Editing a minibinder against a bacterial dehydratase

The target is 3-hydroxyacyl-[acyl-carrier-protein] dehydratase from Halodesulfovibrio.

Target sequence: MNRVRKELINAMTSVQQGETGQWVSHFRLPVSFVGFEGHFPERPILPGIVQMLMGVVTAERICGNSLEISAISNAKFVQPVSPDMDVAVSCTPANKECSSVNVRLTTENGVASSFTLQLARVAGSTEGV

Starting binder sequence: SLLEKALIELFPKIAKKNGLSPAELFSDKESKGNTLSIKLKQKGNLVIAYVKIKDKKGKERRETFILRFN

Modelled complex:
Amino acid sequence: MNRVRKELINAMTSVQQGETGQWVSHFRLPVSFVGFEGHFPERPILPGIVQMLMGVVTAERICGNSLEISAISNAKFVQPVSPDMDVAVSCTPANKECSSVNVRLTTENGVASSFTLQLARVAGSTEGV
Amino acid sequence: SLLEKALIELFPKIAKKNGLSPAELFSDKESKGNTLSIKLKQKGNLVIAYVKIKDKKGKERRETFILRFN
């Protein structure tokens, strides 16, 4: 998992705040991205947990704190995310600490997933290595 | 974190218990209009996952998973 976070952070564009207050980051993950390993032969599909981690790293960039998932609400995976798609991650935090964020992933094929994350502040326990 | 490791292991277990393949959990077919909610508690090297699945018809299922890490 630490490799997945590192590669996501390296792939993430700078987070930009939109006109309506949502924060948007962008990813384009090649087939060689570690998050596709073993998932699945002949049809790489981005795992749901990796999609949630994309929301986490975006929220970390917004608030400047290290965060981990404590709860997930109303997660819906509508369309698969494949390699080399342009993925926009829209985060709407409920507060400056990003203890709760609404996340939506959108690709050129439309909405890929949506979920709400409850996030807890951590002292870098998922960083390093 | 331990909570993130638990989530990775949890999704295949959720799929299996609901008669889905791992591929179905992360595609349109696995979604089938279901929504998924998960609450995690860490107790030492254990993670307790409280899972709620709600289908298109509004029917809810609740499942608890206990995951041990050494």

All structures and binding outcomes here are computed predictions, and none has been measured.

The binder's Phe11, in its first helix, rests against target Met52, while its Leu40, in the first strand, shares a backbone hydrogen bond with target Ser70. Is F11N with L40I a neutral change for binding?

Prediction: No, it is detrimental. The candidate cannot be placed reliably on the target. Replacing an aromatic ring with a small amide probably costs hydrophobic contact, but either edit could be responsible. The starting design remains the parent, the design that further edits build on.

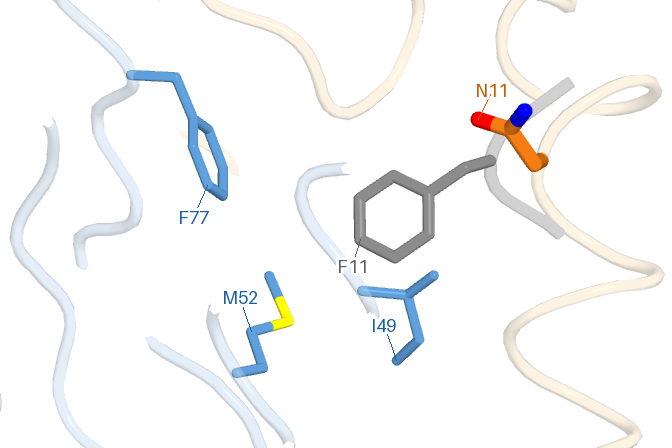
F11N, with the old side chain in gray, the new one in orange, and target Ile49, Met52 and Phe77 in blue. In every panel, a dashed line is a polar contact in that particular model; the description keeps to bonds found in a majority of the models.

In the second helix, binder Phe26 touches target His39, Pro47 and Gly48. On the strand, binder Ile38 meets target Ile72 through both packing and a backbone hydrogen bond. Does F26Y with I38W reduce the expected affinity?

Prediction: Yes, greatly, and no dependable complex emerges. Both edits add bulk and a polar group, which may crowd these sites, though their effects cannot be separated.

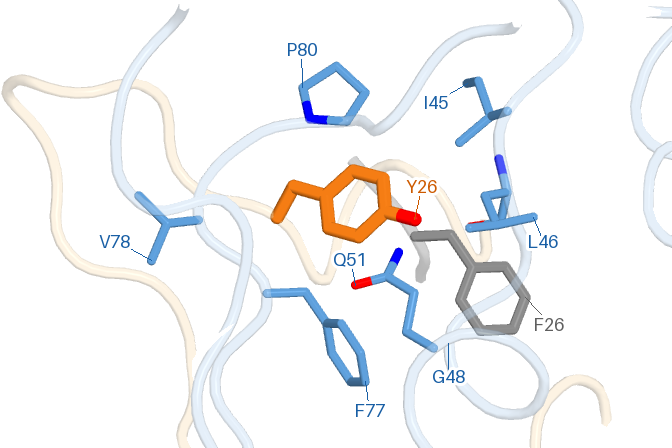
F26Y laid onto the parent's pose, near target Ile45, Gly48, Gln51 and Phe77.

Binder Gly33, in a loop, grazes target Lys76, and binder Ser37, on the strand, hydrogen-bonds to the backbone of target Asn74. Is the candidate with G33D and S37T better, worse or the same as the parent?

Prediction: About the same, so the parent stays. Asp33 hardly reaches Lys76. Thr37 keeps the hydrogen bond, presumably because it also has a hydroxyl. It adds packing against target Ser73, as binder Leu40 does against target Ser70, without evident benefit.

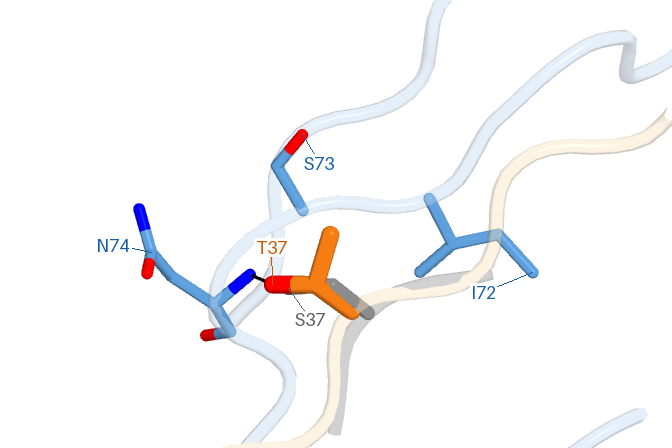
S37T beside target Ile72, Ser73 and Asn74.

In the binder's first helix, Leu7 lies against target Ile49, Ile69 and Ile72, and Ile8 against target Met1 and Ile49. Is L7G with I8T likely to make the binder stickier?

Prediction: No, likely less sticky, and its position on the target becomes uncertain. Together the edits strip hydrophobic surface from a face that meets nonpolar residues, and glycine may also loosen the helix.

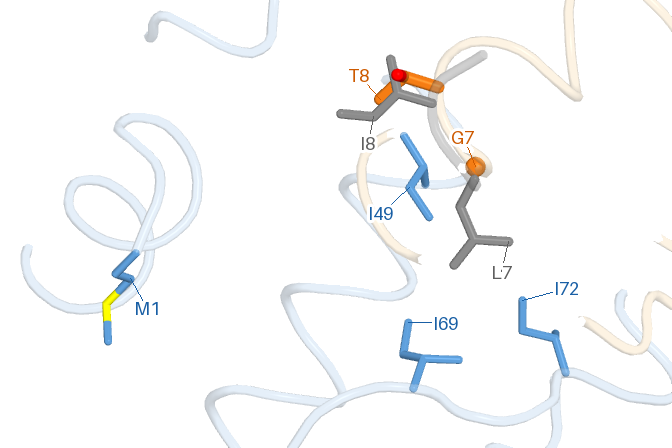
L7G and I8T with target Met1, Ile49, Ile69 and Ile72.

Binder Asn34, in the loop before the strand, only brushes target Ala75 and Lys76. Is N34L worth pursuing?

Prediction: Yes, it is modelled to bind better, and it becomes the parent. Leu34 itself still makes only glancing contact. Elsewhere, binder Phe26 gains target Ile45, and binder Asp28 forms backbone hydrogen bonds with target Phe77 and Val78. The benefit therefore seems indirect, perhaps from a loop shape that brings the neighbouring backbone within bonding distance.

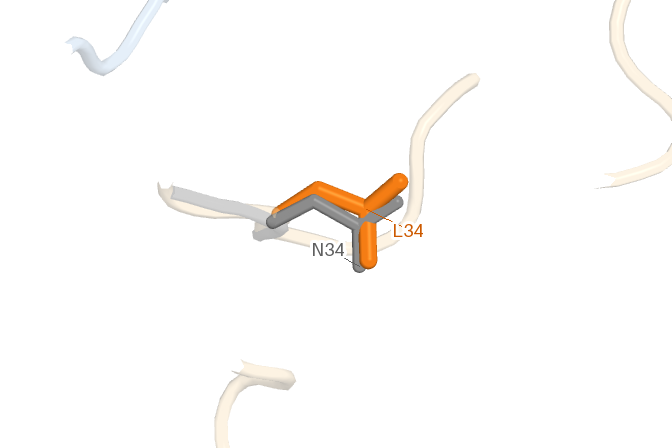
N34L, with no target residue close enough to draw.

Binder Lys13, in the first helix, has no lasting target contact, and binder Leu40 has its backbone bond to target Ser70. For K13A with L40F, in which direction does binding move, if any?

Prediction: Upward, and both edits join N34L in the new parent. Ala13 stays out of contact, while Phe40 trades the backbone bond for packing against target Ile72. The first helix adjusts too: Glu4 gains target Ile49 as Ile8 and Phe11 lose it, Phe11 gains target Gly48, and nearby binder Ser1 loses its hydrogen bond to target Glu68. The ring may cover Ile72 well and alanine may steady the helix, but neither edit can be credited alone.

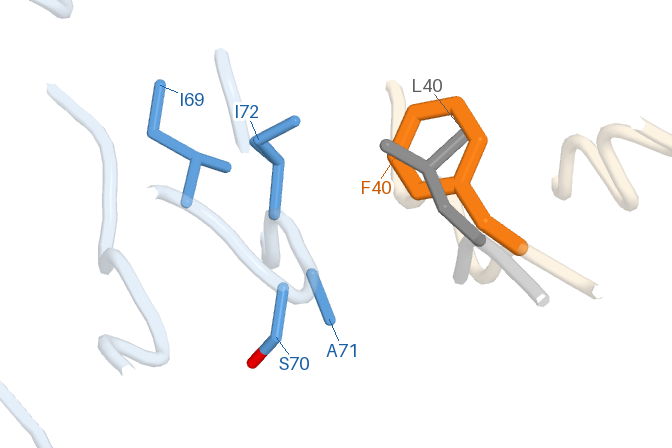
L40F beside target Ile69, Ser70, Ala71 and Ile72.

Binder Leu20 sits in a loop without a persistent target contact, and binder Ser37 still bonds to the backbone of target Asn74. Is L20F with S37N a neutral change?

Prediction: No, it is strongly detrimental. Yet Asn37 keeps the bond and adds contact with target Ser73, while Phe20 finds no steady partner. These contacts do not explain the loss.

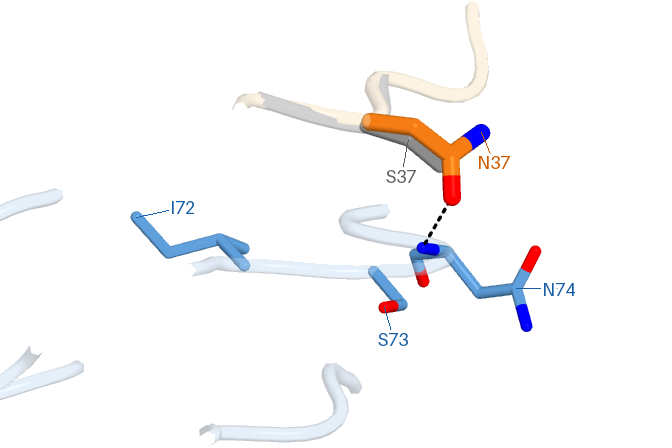
S37N with target Ile72, Ser73 and Asn74.

Now let valine replace that serine, whose hydroxyl reaches target Asn74. Does S37V alone reduce the expected affinity?

Prediction: Yes, sharply, and the binder has no reliable placement. Valine resembles the threonine tolerated in an earlier parent but lacks its hydroxyl, which suggests that the hydrogen bond matters.

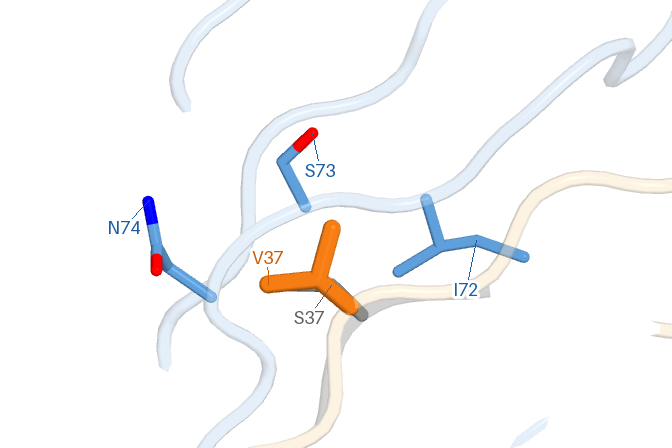
S37V laid onto the parent's pose, beside target Ile72, Ser73 and Asn74.

Suppose the serine facing target Asn74 becomes asparagine, with binder Leu20 left alone. Is the S37N candidate better, worse or the same as the parent?

Prediction: About the same, and it is not kept. Asn37 touches target Ser73 and preserves the bond to Asn74, so its amide seems an adequate substitute for the hydroxyl. This implicates L20F, alone or in combination, in the earlier loss, possibly through the binder's own fold.

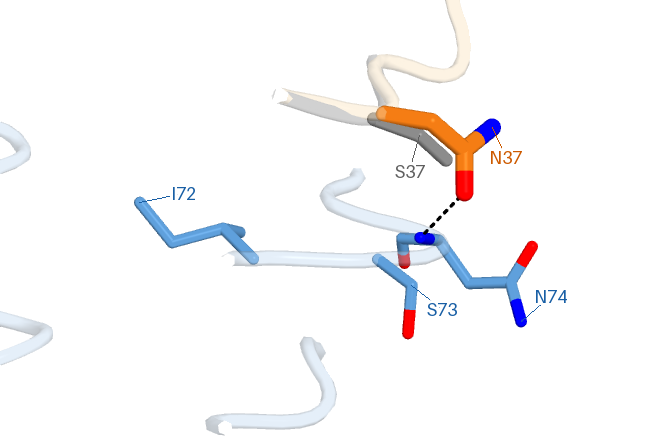
S37N near target Ile72, Ser73 and Asn74.

In this parent, Ile8 touches target Met1 and Ser37 holds target Asn74. Is I8L with S37Q likely to make the binder stickier?

Prediction: No, likely far less sticky. Leu8 switches to target Ile49, and Gln37 makes no stable contact. Glutamine may be too long for the bond that serine, threonine and asparagine all make, although I8L may share the blame.

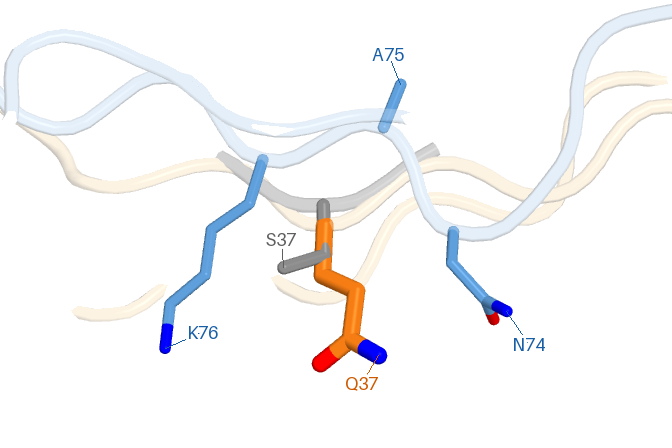
S37Q, with the parent laid onto the new pose, near target Asn74, Ala75 and Lys76.

Binder Gln42 lies farther along the strand, without regular contact with the target. Is Q42R worth pursuing?

Prediction: Not for binding, which is computed to be about unchanged. Arg42 also finds no lasting partner, so its charge probably has little to act on.

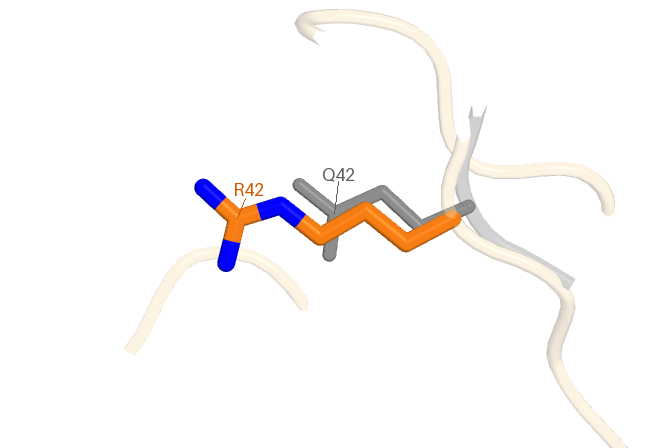
Q42R, with no target residue near enough to show.

Binder Phe26 now nestles among target His39, Ile45, Pro47, Gly48 and Phe77. For F26L, which way does binding move, if at all?

Prediction: No clear change, so the parent stands. Of those partners, Leu26 retains only Phe77. Binder Phe11 replaces Glu4 against target Ile49, and binder Ser1 settles against target Glu68. Leucine may be large enough to support this site, with the other contacts perhaps compensating.

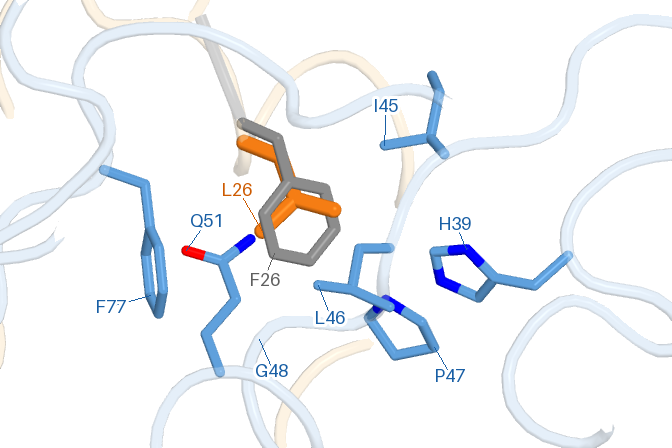
F26L among target His39, Ile45, Pro47, Gly48 and Phe77.

Binder Leu34 skims target Ala75 and Lys76. Is L34I a neutral change?

Prediction: Yes, essentially neutral, and leucine stays. Ile34 makes the same faint contacts, while binder Thr35 shifts from target Asn74 to Lys76. Either hydrophobic isomer seems to suit the loop.

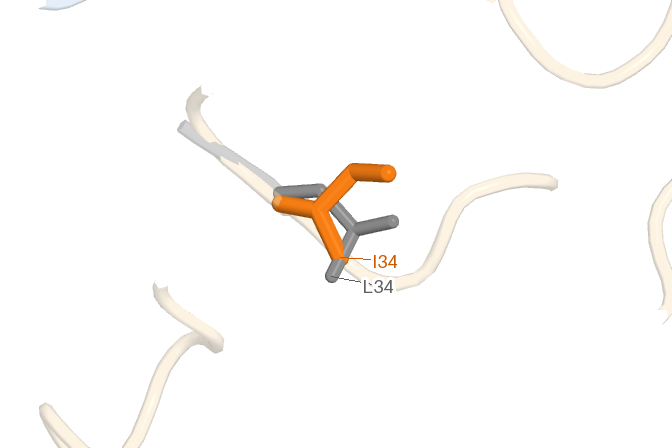
L34I, with no target residue within drawing distance.

Return to binder Phe26 and its target partners His39, Ile45, Pro47, Gly48 and Phe77. Does F26V reduce the expected affinity?

Prediction: Yes, it does. Like leucine, Val26 keeps only Phe77, but now binder Asp28 also loses its backbone bond to that residue. New contacts from binder Ser1 to target Glu68 and binder Phe40 to target Ser70 do not make up the difference. Valine is shorter than leucine and less suited to helices, so it may support the adjoining loop poorly.

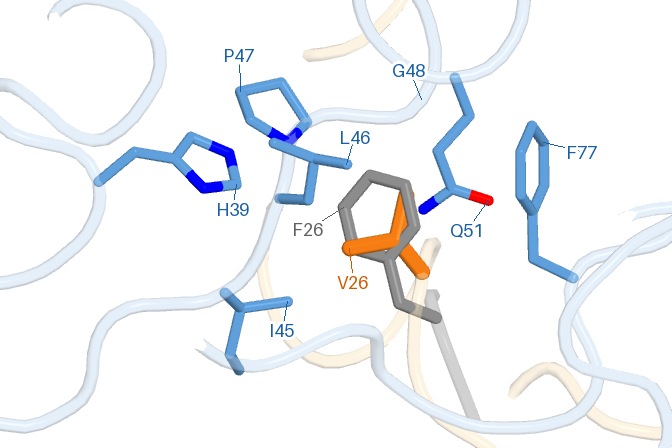
F26V among target His39, Ile45, Pro47, Gly48 and Phe77.

Binder Ser1 lightly touches target Glu68, as binder Leu34 does target Ala75 and Lys76. For S1Y with L34E, what is the direction of any change in binding?

Prediction: Steeply downward. Tyr1 spreads over target Arg5, Glu68 and Val122, Glu34 remains peripheral, and binder Glu4 loses target Ile49. A charge at position 34 may undo the favourable loop shape, or tyrosine may disturb the helix's seating. The contacts do not settle which.

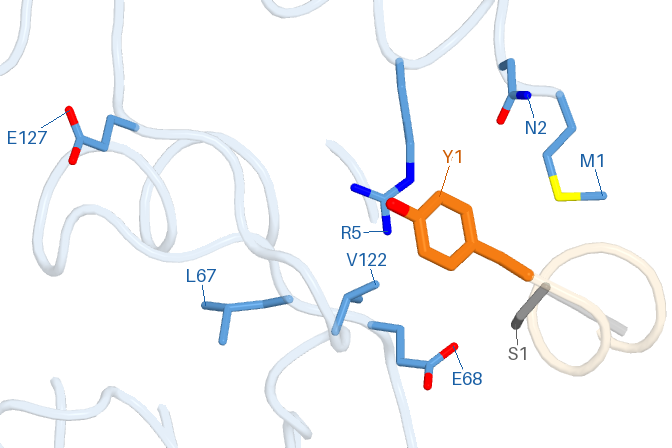
S1Y near target Arg5, Glu68 and Val122.

In the binder's loop, Lys29 has no settled target partner and Leu34 just reaches target Ala75 and Lys76. Is K29L with L34P likely to make the binder stickier?

Prediction: No, likely much less sticky. Leu29 meets target Pro80, and binder Ser1 and Phe40 gain hydrogen bonds to target Glu68 and Ser70. However, binder Phe26 loses target Pro47, Glu4 loses target Ile49, and Asp28 loses its bond to target Phe77. Proline's restricted backbone may distort the loop, though its effect is not isolated.

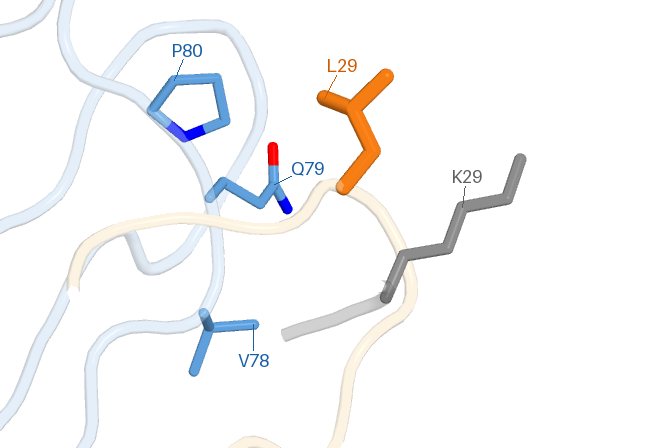
K29L, with the parent laid onto the new pose, beside target Val78, Gln79 and Pro80.

Binder Leu36, on the strand, pairs through its backbone with target Asn74 and Ala75. Is L36F worth pursuing?

Prediction: Not for binding, which is expected to stay about the same. Phe36 keeps the pairing and adds packing against target Ala75 and Phe77, with small shifts elsewhere. This position probably contributes mainly through its backbone.

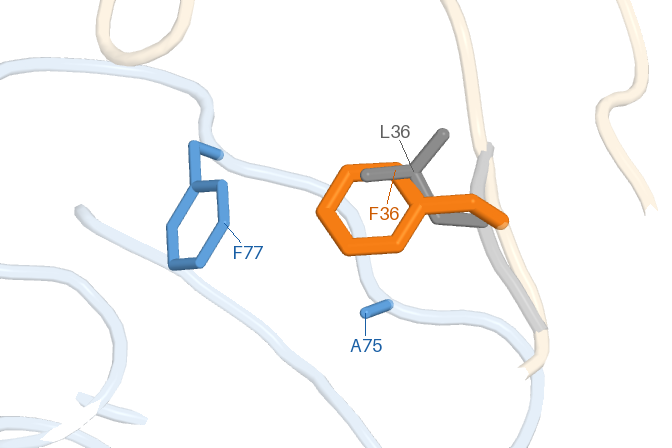
L36F beside target Ala75 and Phe77.

The best design overall carries K13A, N34L and L40F, and is predicted to bind far better than the starting design, with a confidently modelled interface.

Final binder sequence: SLLEKALIELFPAIAKKNGLSPAELFSDKESKGLTLSIKFKQKGNLVIAYVKIKDKKGKERRETFILRFN

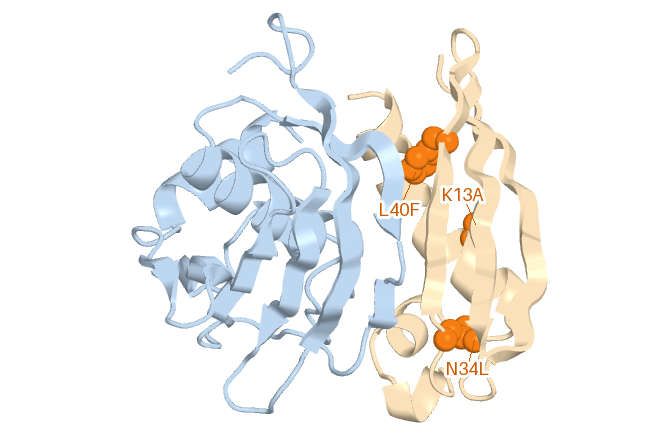
The final complex, with the target in pale blue, the binder in pale orange, and the side chains changed by K13A, N34L and L40F as orange spheres.

What, then, does this target want? The predictions favour a binder strand whose residues 36 and 38 pair with the backbone of target Ile72, Asn74 and Ala75. Between them, position 37 does best with a short hydrogen-bonding side chain: serine, asparagine or probably threonine. They also favour hydrophobic cover, from binder Leu7 and Phe11 over target Ile49 and Met52, and from binder Ile38 and Phe40 over target Ile72, although that evidence comes from paired edits.

At binder position 26 the predictions favour phenylalanine or leucine, and at 34 leucine or isoleucine, apparently to keep binder Asp28 bonded to target Phe77 and Val78. The final model also has salt bridges from binder Glu4 to target Arg5 and binder Asp28 to target Lys76, and binder Pro22 and Ala23 against target Phe40, none probed by a direct edit.

The predictions argue against valine at binder position 26 or 37. Less certainly, they discourage glutamine at 37, phenylalanine at 20, glutamate or proline at 34, enlarging 26 and 38 together, and small or polar residues on the first helix's hydrophobic face. Preserving the hydrogen bonds to the target's backbone around Asn74 and Phe77 appears to count for more than simply adding contacts.